Q: The target is a bacterial addiction module antidote protein of the HigA family, or one domain of it: MPNNSMRPIHAGEILREEFLKPLGLSVATLAEFLGIVPDHVHDIISGRCGIIADTALRLAQYFGNSPRFWLELQNTYERQLTKTAHFK

The starting antibody Fv, numbered sequentially along its heavy (H:) and light (L:) chains, is: VH: QVHLQQSGAELLRPGTSVKMSCKASGYYFTYLNLGWTKQRPGHGLEWIGDIYPSEGKINYNEKFKGKATLTADKSSSTAYMQFSSLTSEDSAIYYCARVVRLMGVNVVMLYWGQGTSVTVSS VL: DIILTQDELSNPVTSGESVSISCRSSKSLLQHKGNYILNWFLQRPGQSPQLLIYLLSKRASGVSDRFSGSGSGTDFTLEISRVKAEDVGVYYCQQSLPNGVTFGGGTKLEIK

A model of the two together, with the target as the first chain:
């Protein structure tokens, strides 16, 4: 099959679906580990705000990946949004 | 929900190699860190290593360096493990699993494939 | 390598009773921020292992609150309250400090 265009995937969706859910990790518990307010975590996982450098660093420290992992997820989402909007 | 589907049972001769696969369902494959374990009767579980396709990172248990080779193919959402120079000691069930490394050190195997049975005949 | 030792259960467990499964490590599993790097798995007969507990005491998604993990230093315990038939299997502890991932030898739970 030819490569299929995927819908834009917000970094917060990856955080929610591939990290929080399998671990049974609540927003409140994650926010406590990260040292940020729970409302900020809610905004990220709902797609209302993106992941910025400071948050990417904190997530990487907790989940054992790199800040670049989180930043590139967000950048990819934003590029795909721009590409989709131009074609409508 | 991501499911890990592993390749079928293998019957092999000593001195040959085997390459087994672990296919992830859906399009989340590049976001997964995938690990491999060995289970032999009487020897419990042994960690082999993990692979992070999105970052190009591979971690091996020192005992399996040179024996195991971990690779991934993003286009088919499939991770591979190859074992070389097979002996009867390699007869085991091999599992792949979704892995998270909490705080860089806590390897948590969240969910596992069904396993691949490897038998190396004398 | 860190060695994890699990004892056999001395008696079959009666359905509805509680059971404690021990895991002892050759070295402290204490990490930064006071976290202990210890996980627990259940492997039911004929099935793949299933994560129960991570970071000493945190239950994975979908795991009953009948399971609880505790311990400190080198001595760790998995408690299973009101044991059911579905709890039959082999329980493994696992650690992953910088020297690498190791598993305990397993503790078989049988009912009756």

A: All structures and outcomes here are model predictions, untested by experiment.

Q: What do H:Tyr52Gln in CDR-H2 and H:Leu110Asp in CDR-H3 do?

A: They are expected to hurt, so the starting design stays. H:Leu110 rests against target Pro22 and Leu23, which aspartate only grazes; a charge probably suits this nonpolar patch poorly. H:Gln52 also loses the tyrosine's contact with target Asn65.

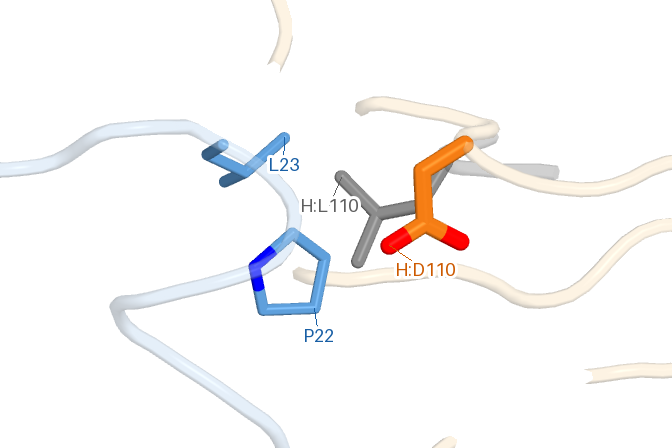
H:Leu110Asp beside target Pro22 and Leu23, with the old side chain gray, the new one orange and the target blue. Dashes in these pictures mark polar contacts in a single prediction; the description keeps to bonds found in a majority of the models.

Q: What about H:Tyr27Trp in CDR-H1 with H:Met103Leu in CDR-H3?

A: This candidate is superior by the score and becomes the best design so far. H:Trp27 gives up a hydrogen bond to target Arg7, but its larger ring reaches Pro2 and Ile14 as well as Ile9. H:Leu103 keeps methionine's packing and backbone hydrogen bond with target Tyr62. Either change could be responsible.

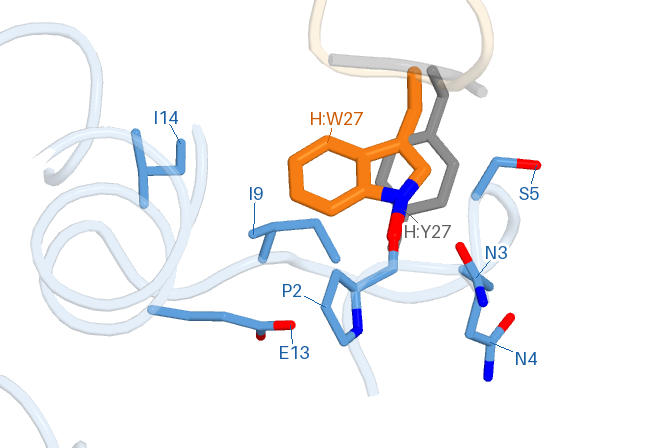
H:Tyr27Trp near target Pro2, Ile9 and Ile14.

Q: And H:Val100Ile in CDR-H3, L:Lys33Arg in CDR-L1 and L:Ala60Val in CDR-L2?

A: They give a better predicted binder, and all are carried forward. The longer H:Ile100 adds target Leu23 to valine's contacts with Phe19 and Phe63, plausibly filling this hydrophobic site better. L:Arg33 newly brushes target Phe33, while L:Val60, like alanine, only skims Pro22 and Leu23.

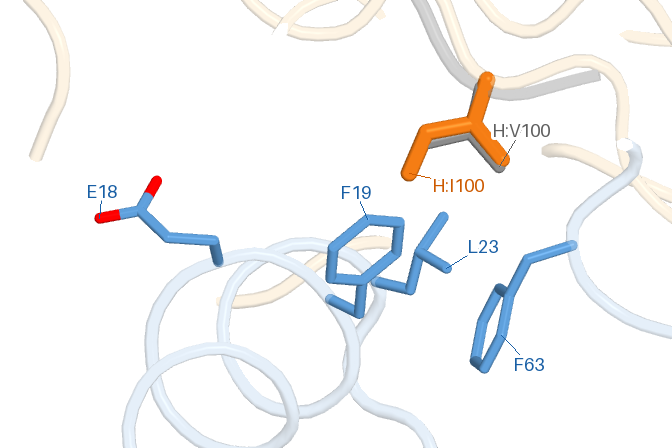
H:Val100Ile among target Phe19, Leu23 and Phe63.

Q: How do H:Ile100Phe, H:Gly104Thr and H:Tyr111Leu, all in CDR-H3, fare?

A: The candidate is inferior by the score and is dropped. H:Phe100 loses target Phe63, suggesting that bulk alone does not make a fit. H:Leu111 lacks tyrosine's contact with target Pro22, and H:Thr104 gains no firm contact.

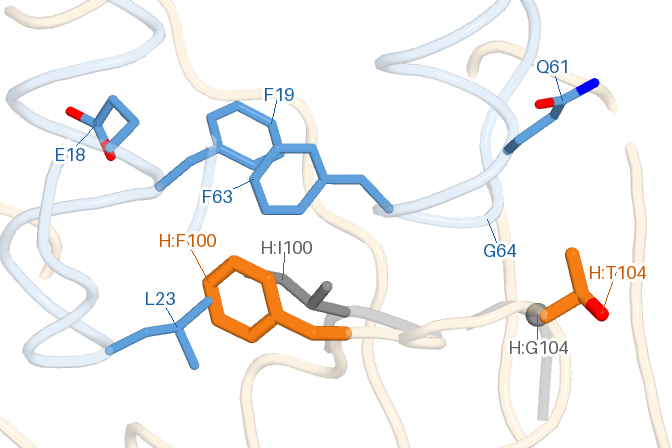
H:Ile100Phe and H:Gly104Thr near target Phe19, Leu23, Gln61 and Phe63.

Q: What comes of H:Tyr52Asp, H:Leu103Tyr and H:Leu110Tyr?

A: A much poorer predicted binder, which is set aside. H:Asp52 loses a hydrogen bond to the backbone of target Gly64, and H:Tyr31 loses Ile14 and Leu73. Yet both new tyrosines keep the leucines' contacts, and H:Tyr110 adds a bond to the target's Glu18 backbone, so the size of the drop is hard to explain.

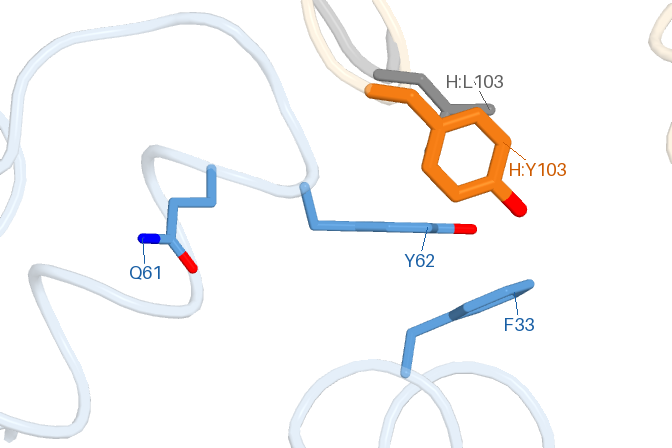
H:Leu103Tyr beside target Phe33 and Tyr62.

Q: What about H:Arg98Ser and H:Gly104Met in CDR-H3?

A: The pair is expected to hurt and is not kept. H:Arg98 forms a salt bridge with target Glu18 and hydrogen-bonds to its backbone; short, neutral serine does neither. H:Met104 settles against target Gln61 and Gly64, apparently without compensating.

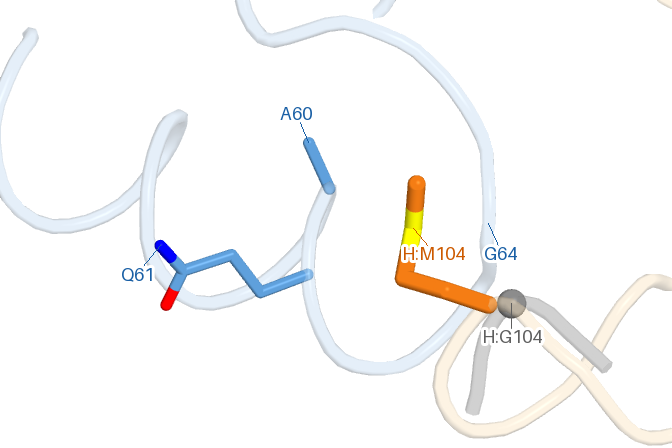
H:Gly104Met next to target Gln61 and Gly64.

Q: And H:Ile100Leu, H:Leu103Ile and H:Gly104Val?

A: By the score they are inferior, so the best design so far stands. H:Leu100 loses target Phe63 despite matching isoleucine in size, hinting that branching matters. H:Ile103 preserves the contacts with target Phe33 and Tyr62, and H:Val104 only brushes Gln61.

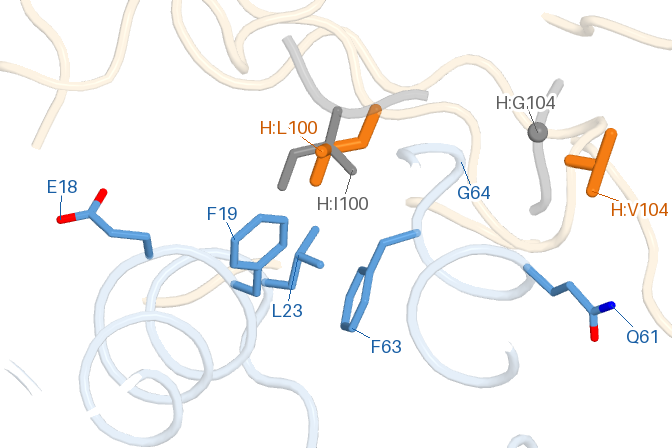
H:Ile100Leu and H:Gly104Val near target Phe19, Leu23, Gln61 and Phe63.

Q: How does CDR-H1 take H:Trp27Tyr with H:Tyr31Trp?

A: These are expected to hurt considerably and are discarded. H:Tyr27 loses tryptophan's hold on target Ile9. H:Trp31 keeps target Ile14 and Phe69 but trades Leu73 for Glu18, an acid whose charge it cannot balance.

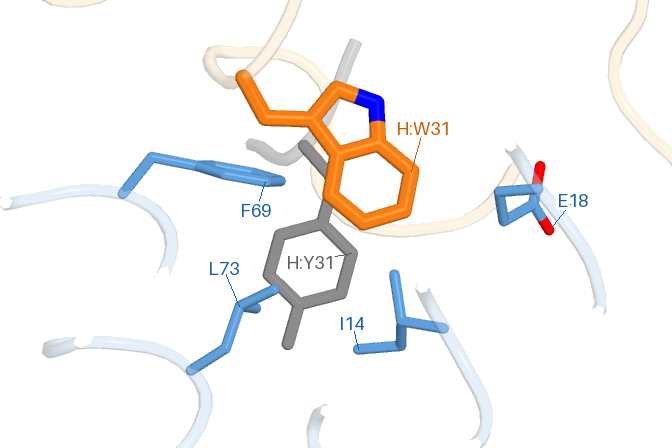
H:Tyr31Trp among target Ile14, Glu18, Phe69 and Leu73.

Q: What if H:Tyr31Trp comes with H:Tyr28Asn, in the same loop?

A: That is a poorer predicted binder, also dropped. H:Trp31 makes the same trade, and the small, polar H:Asn28 loses tyrosine's contact with target Ile14. In both tryptophan candidates, H:Glu55 also loses its bond to the target's Ser66 backbone.

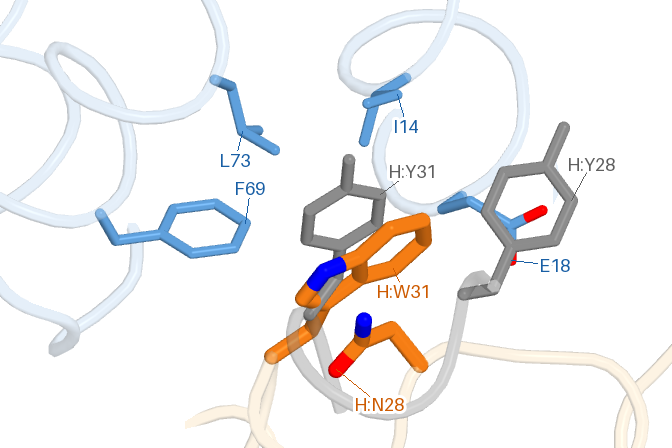
H:Tyr31Trp and H:Tyr28Asn near target Ile14, Glu18, Phe69 and Leu73.

Q: And H:Tyr31Arg with L:Pro98Gly in CDR-L3?

A: They are expected to help, giving a new best design so far. H:Arg31 lets go of target Leu73, but lies along Ile14 and Phe69 and takes over the Glu18 salt bridge from H:Arg98. A long chain with a positive tip seems suited to hydrophobic residues beside an acid. Neither L:Pro98 nor L:Gly98 holds the target, though an indirect effect is possible.

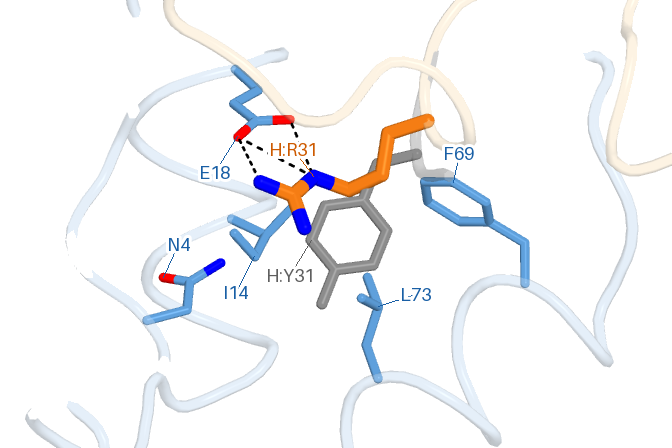
H:Tyr31Arg with target Ile14, Glu18 and Phe69.

Q: What do H:Gly26Asp in CDR-H1, H:Glu55Gly in CDR-H2 and L:Arg33Gln do?

A: The result is far inferior by the score and is not adopted. H:Asp26 puts negative charge near target Glu18, probably repelling it, and H:Arg31's salt bridge disappears. H:Gly55 loses the hydrogen bond to target Ser66, and L:Gln33 loses arginine's contact with Phe33.

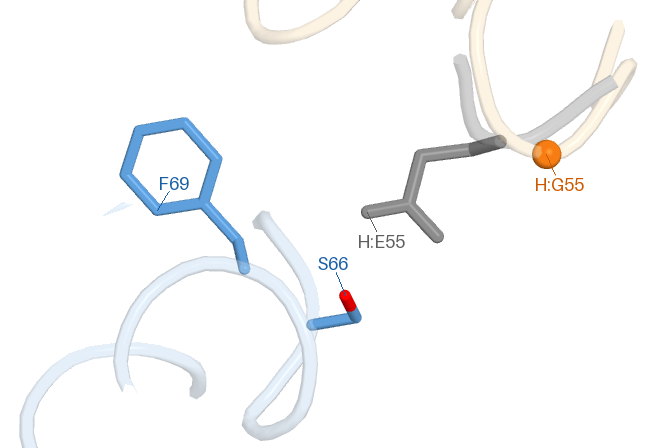
H:Glu55Gly near target Ser66 and Phe69.

Q: What about H:Glu55Ser, H:Tyr111Lys and the framework change L:Tyr54Phe?

A: Predicted binding is much poorer, so none is kept. H:Ser55 no longer bonds to target Ser66, and H:Lys111 leaves Pro22. L:Phe54 still lies against target Leu23 and adds Leu25, but without a hydroxyl it cannot bond to Leu23's backbone.

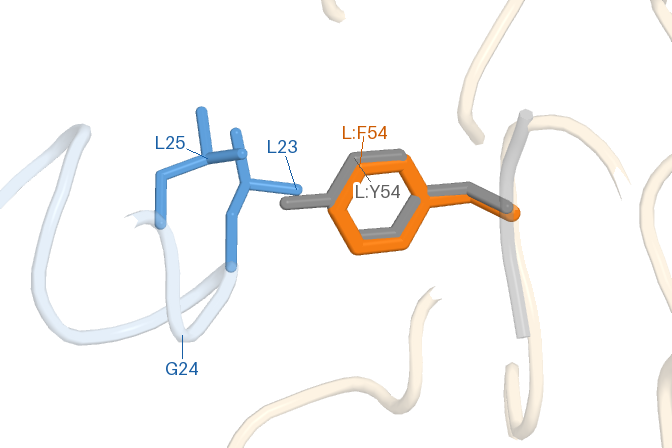
L:Tyr54Phe beside target Leu23, Gly24 and Leu25.

Q: And H:Arg31Asn, H:Glu55Val and H:Arg98Asn?

A: Together they are expected to hurt greatly and are left behind. The asparagines remove the salt bridge and backbone hydrogen bond to target Glu18, and valine's side chain cannot bond to Ser66. The antibody sits differently on the target, perhaps because these polar anchors are gone.

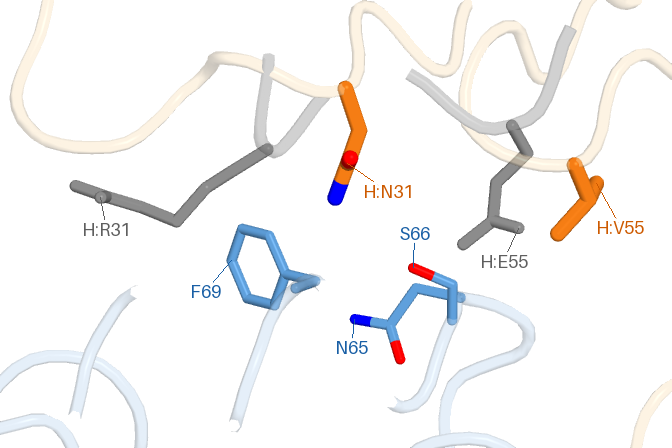
H:Arg31Asn and H:Glu55Val near target Asn65, Ser66 and Phe69, with the old binder overlaid on the new pose.

Q: How do H:Arg31Thr and H:Tyr52Val compare?

A: They are inferior by the score, and the best design so far remains. H:Thr31 keeps target Phe69 but loses Ile14 and the Glu18 salt bridge. Neither H:Tyr52 nor H:Val52 has a lasting target contact here, so the arginine's loss is the likelier cause.

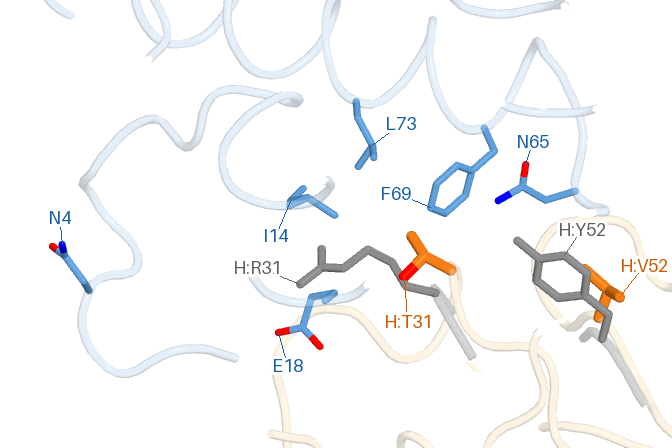
H:Arg31Thr and H:Tyr52Val near target Ile14, Glu18, Asn65 and Phe69.

Q: What about H:Arg98Leu, H:Leu103Tyr and L:Val60Ile?

A: This much poorer predicted binder is not carried forward. H:Leu98 loses the bond to the target's Glu18 backbone, H:Tyr103 keeps Tyr62 but loses Phe33, and the antibody moves on the target. L:Ile60 gains firmer contact with target Leu23, apparently too little to offset this.

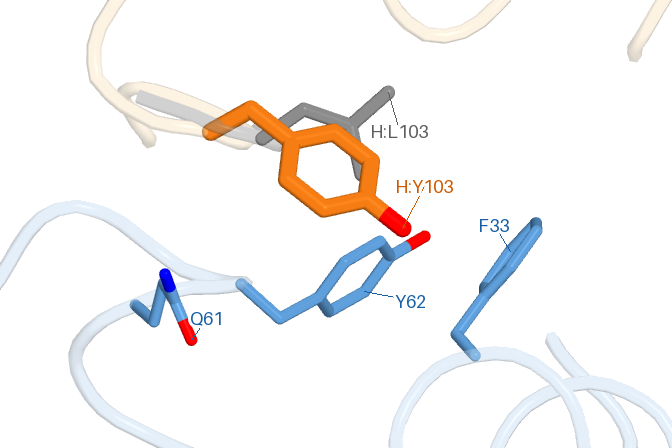
H:Leu103Tyr near target Phe33, Gln61 and Tyr62.

Q: Which design is best overall?

A: The one combining H:Tyr27Trp, H:Tyr31Arg, H:Val100Ile, H:Met103Leu, L:Lys33Arg, L:Ala60Val and L:Pro98Gly. It is a far better predicted binder than the start, with a confidently modelled interface: VH: QVHLQQSGAELLRPGTSVKMSCKASGWYFTRLNLGWTKQRPGHGLEWIGDIYPSEGKINYNEKFKGKATLTADKSSSTAYMQFSSLTSEDSAIYYCARVIRLLGVNVVMLYWGQGTSVTVSS VL: DIILTQDELSNPVTSGESVSISCRSSKSLLQHRGNYILNWFLQRPGQSPQLLIYLLSKRVSGVSDRFSGSGSGTDFTLEISRVKAEDVGVYYCQQSLGNGVTFGGGTKLEIK

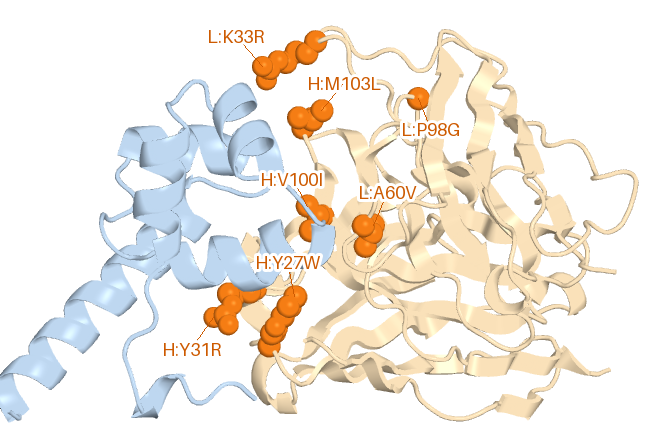
The final complex, with the target pale blue, the binder pale orange and the changed side chains as orange spheres.

Q: What does this target want from a binder?

A: Changes came in groups, so individual credit is inferred. The predictions favor aliphatic CDR-H3 side chains, H:Ile100, H:Leu102 and H:Leu103, against the patch formed by target Leu23, Phe33, Tyr62 and Phe63, with backbone hydrogen bonds from H:Arg101 to Gly64 and H:Leu103 to Tyr62. Around target Glu18 they favor H:Arg31 for a salt bridge, H:Arg98 for a backbone bond and H:Trp27 for aromatic contact. H:Glu55 bonds to target Ser66, L:Tyr54 bonds to Leu23's backbone, H:Tyr111 and L:Ser61 meet Pro22, and L:Arg33 covers Phe33.

They disfavor acids near target Glu18 or the Pro22–Leu23 patch, short or neutral replacements for the heavy-chain arginines facing Glu18, loss of H:Glu55, aromatic rings in place of H:Ile100 or H:Leu103, and added bulk at H:Gly104.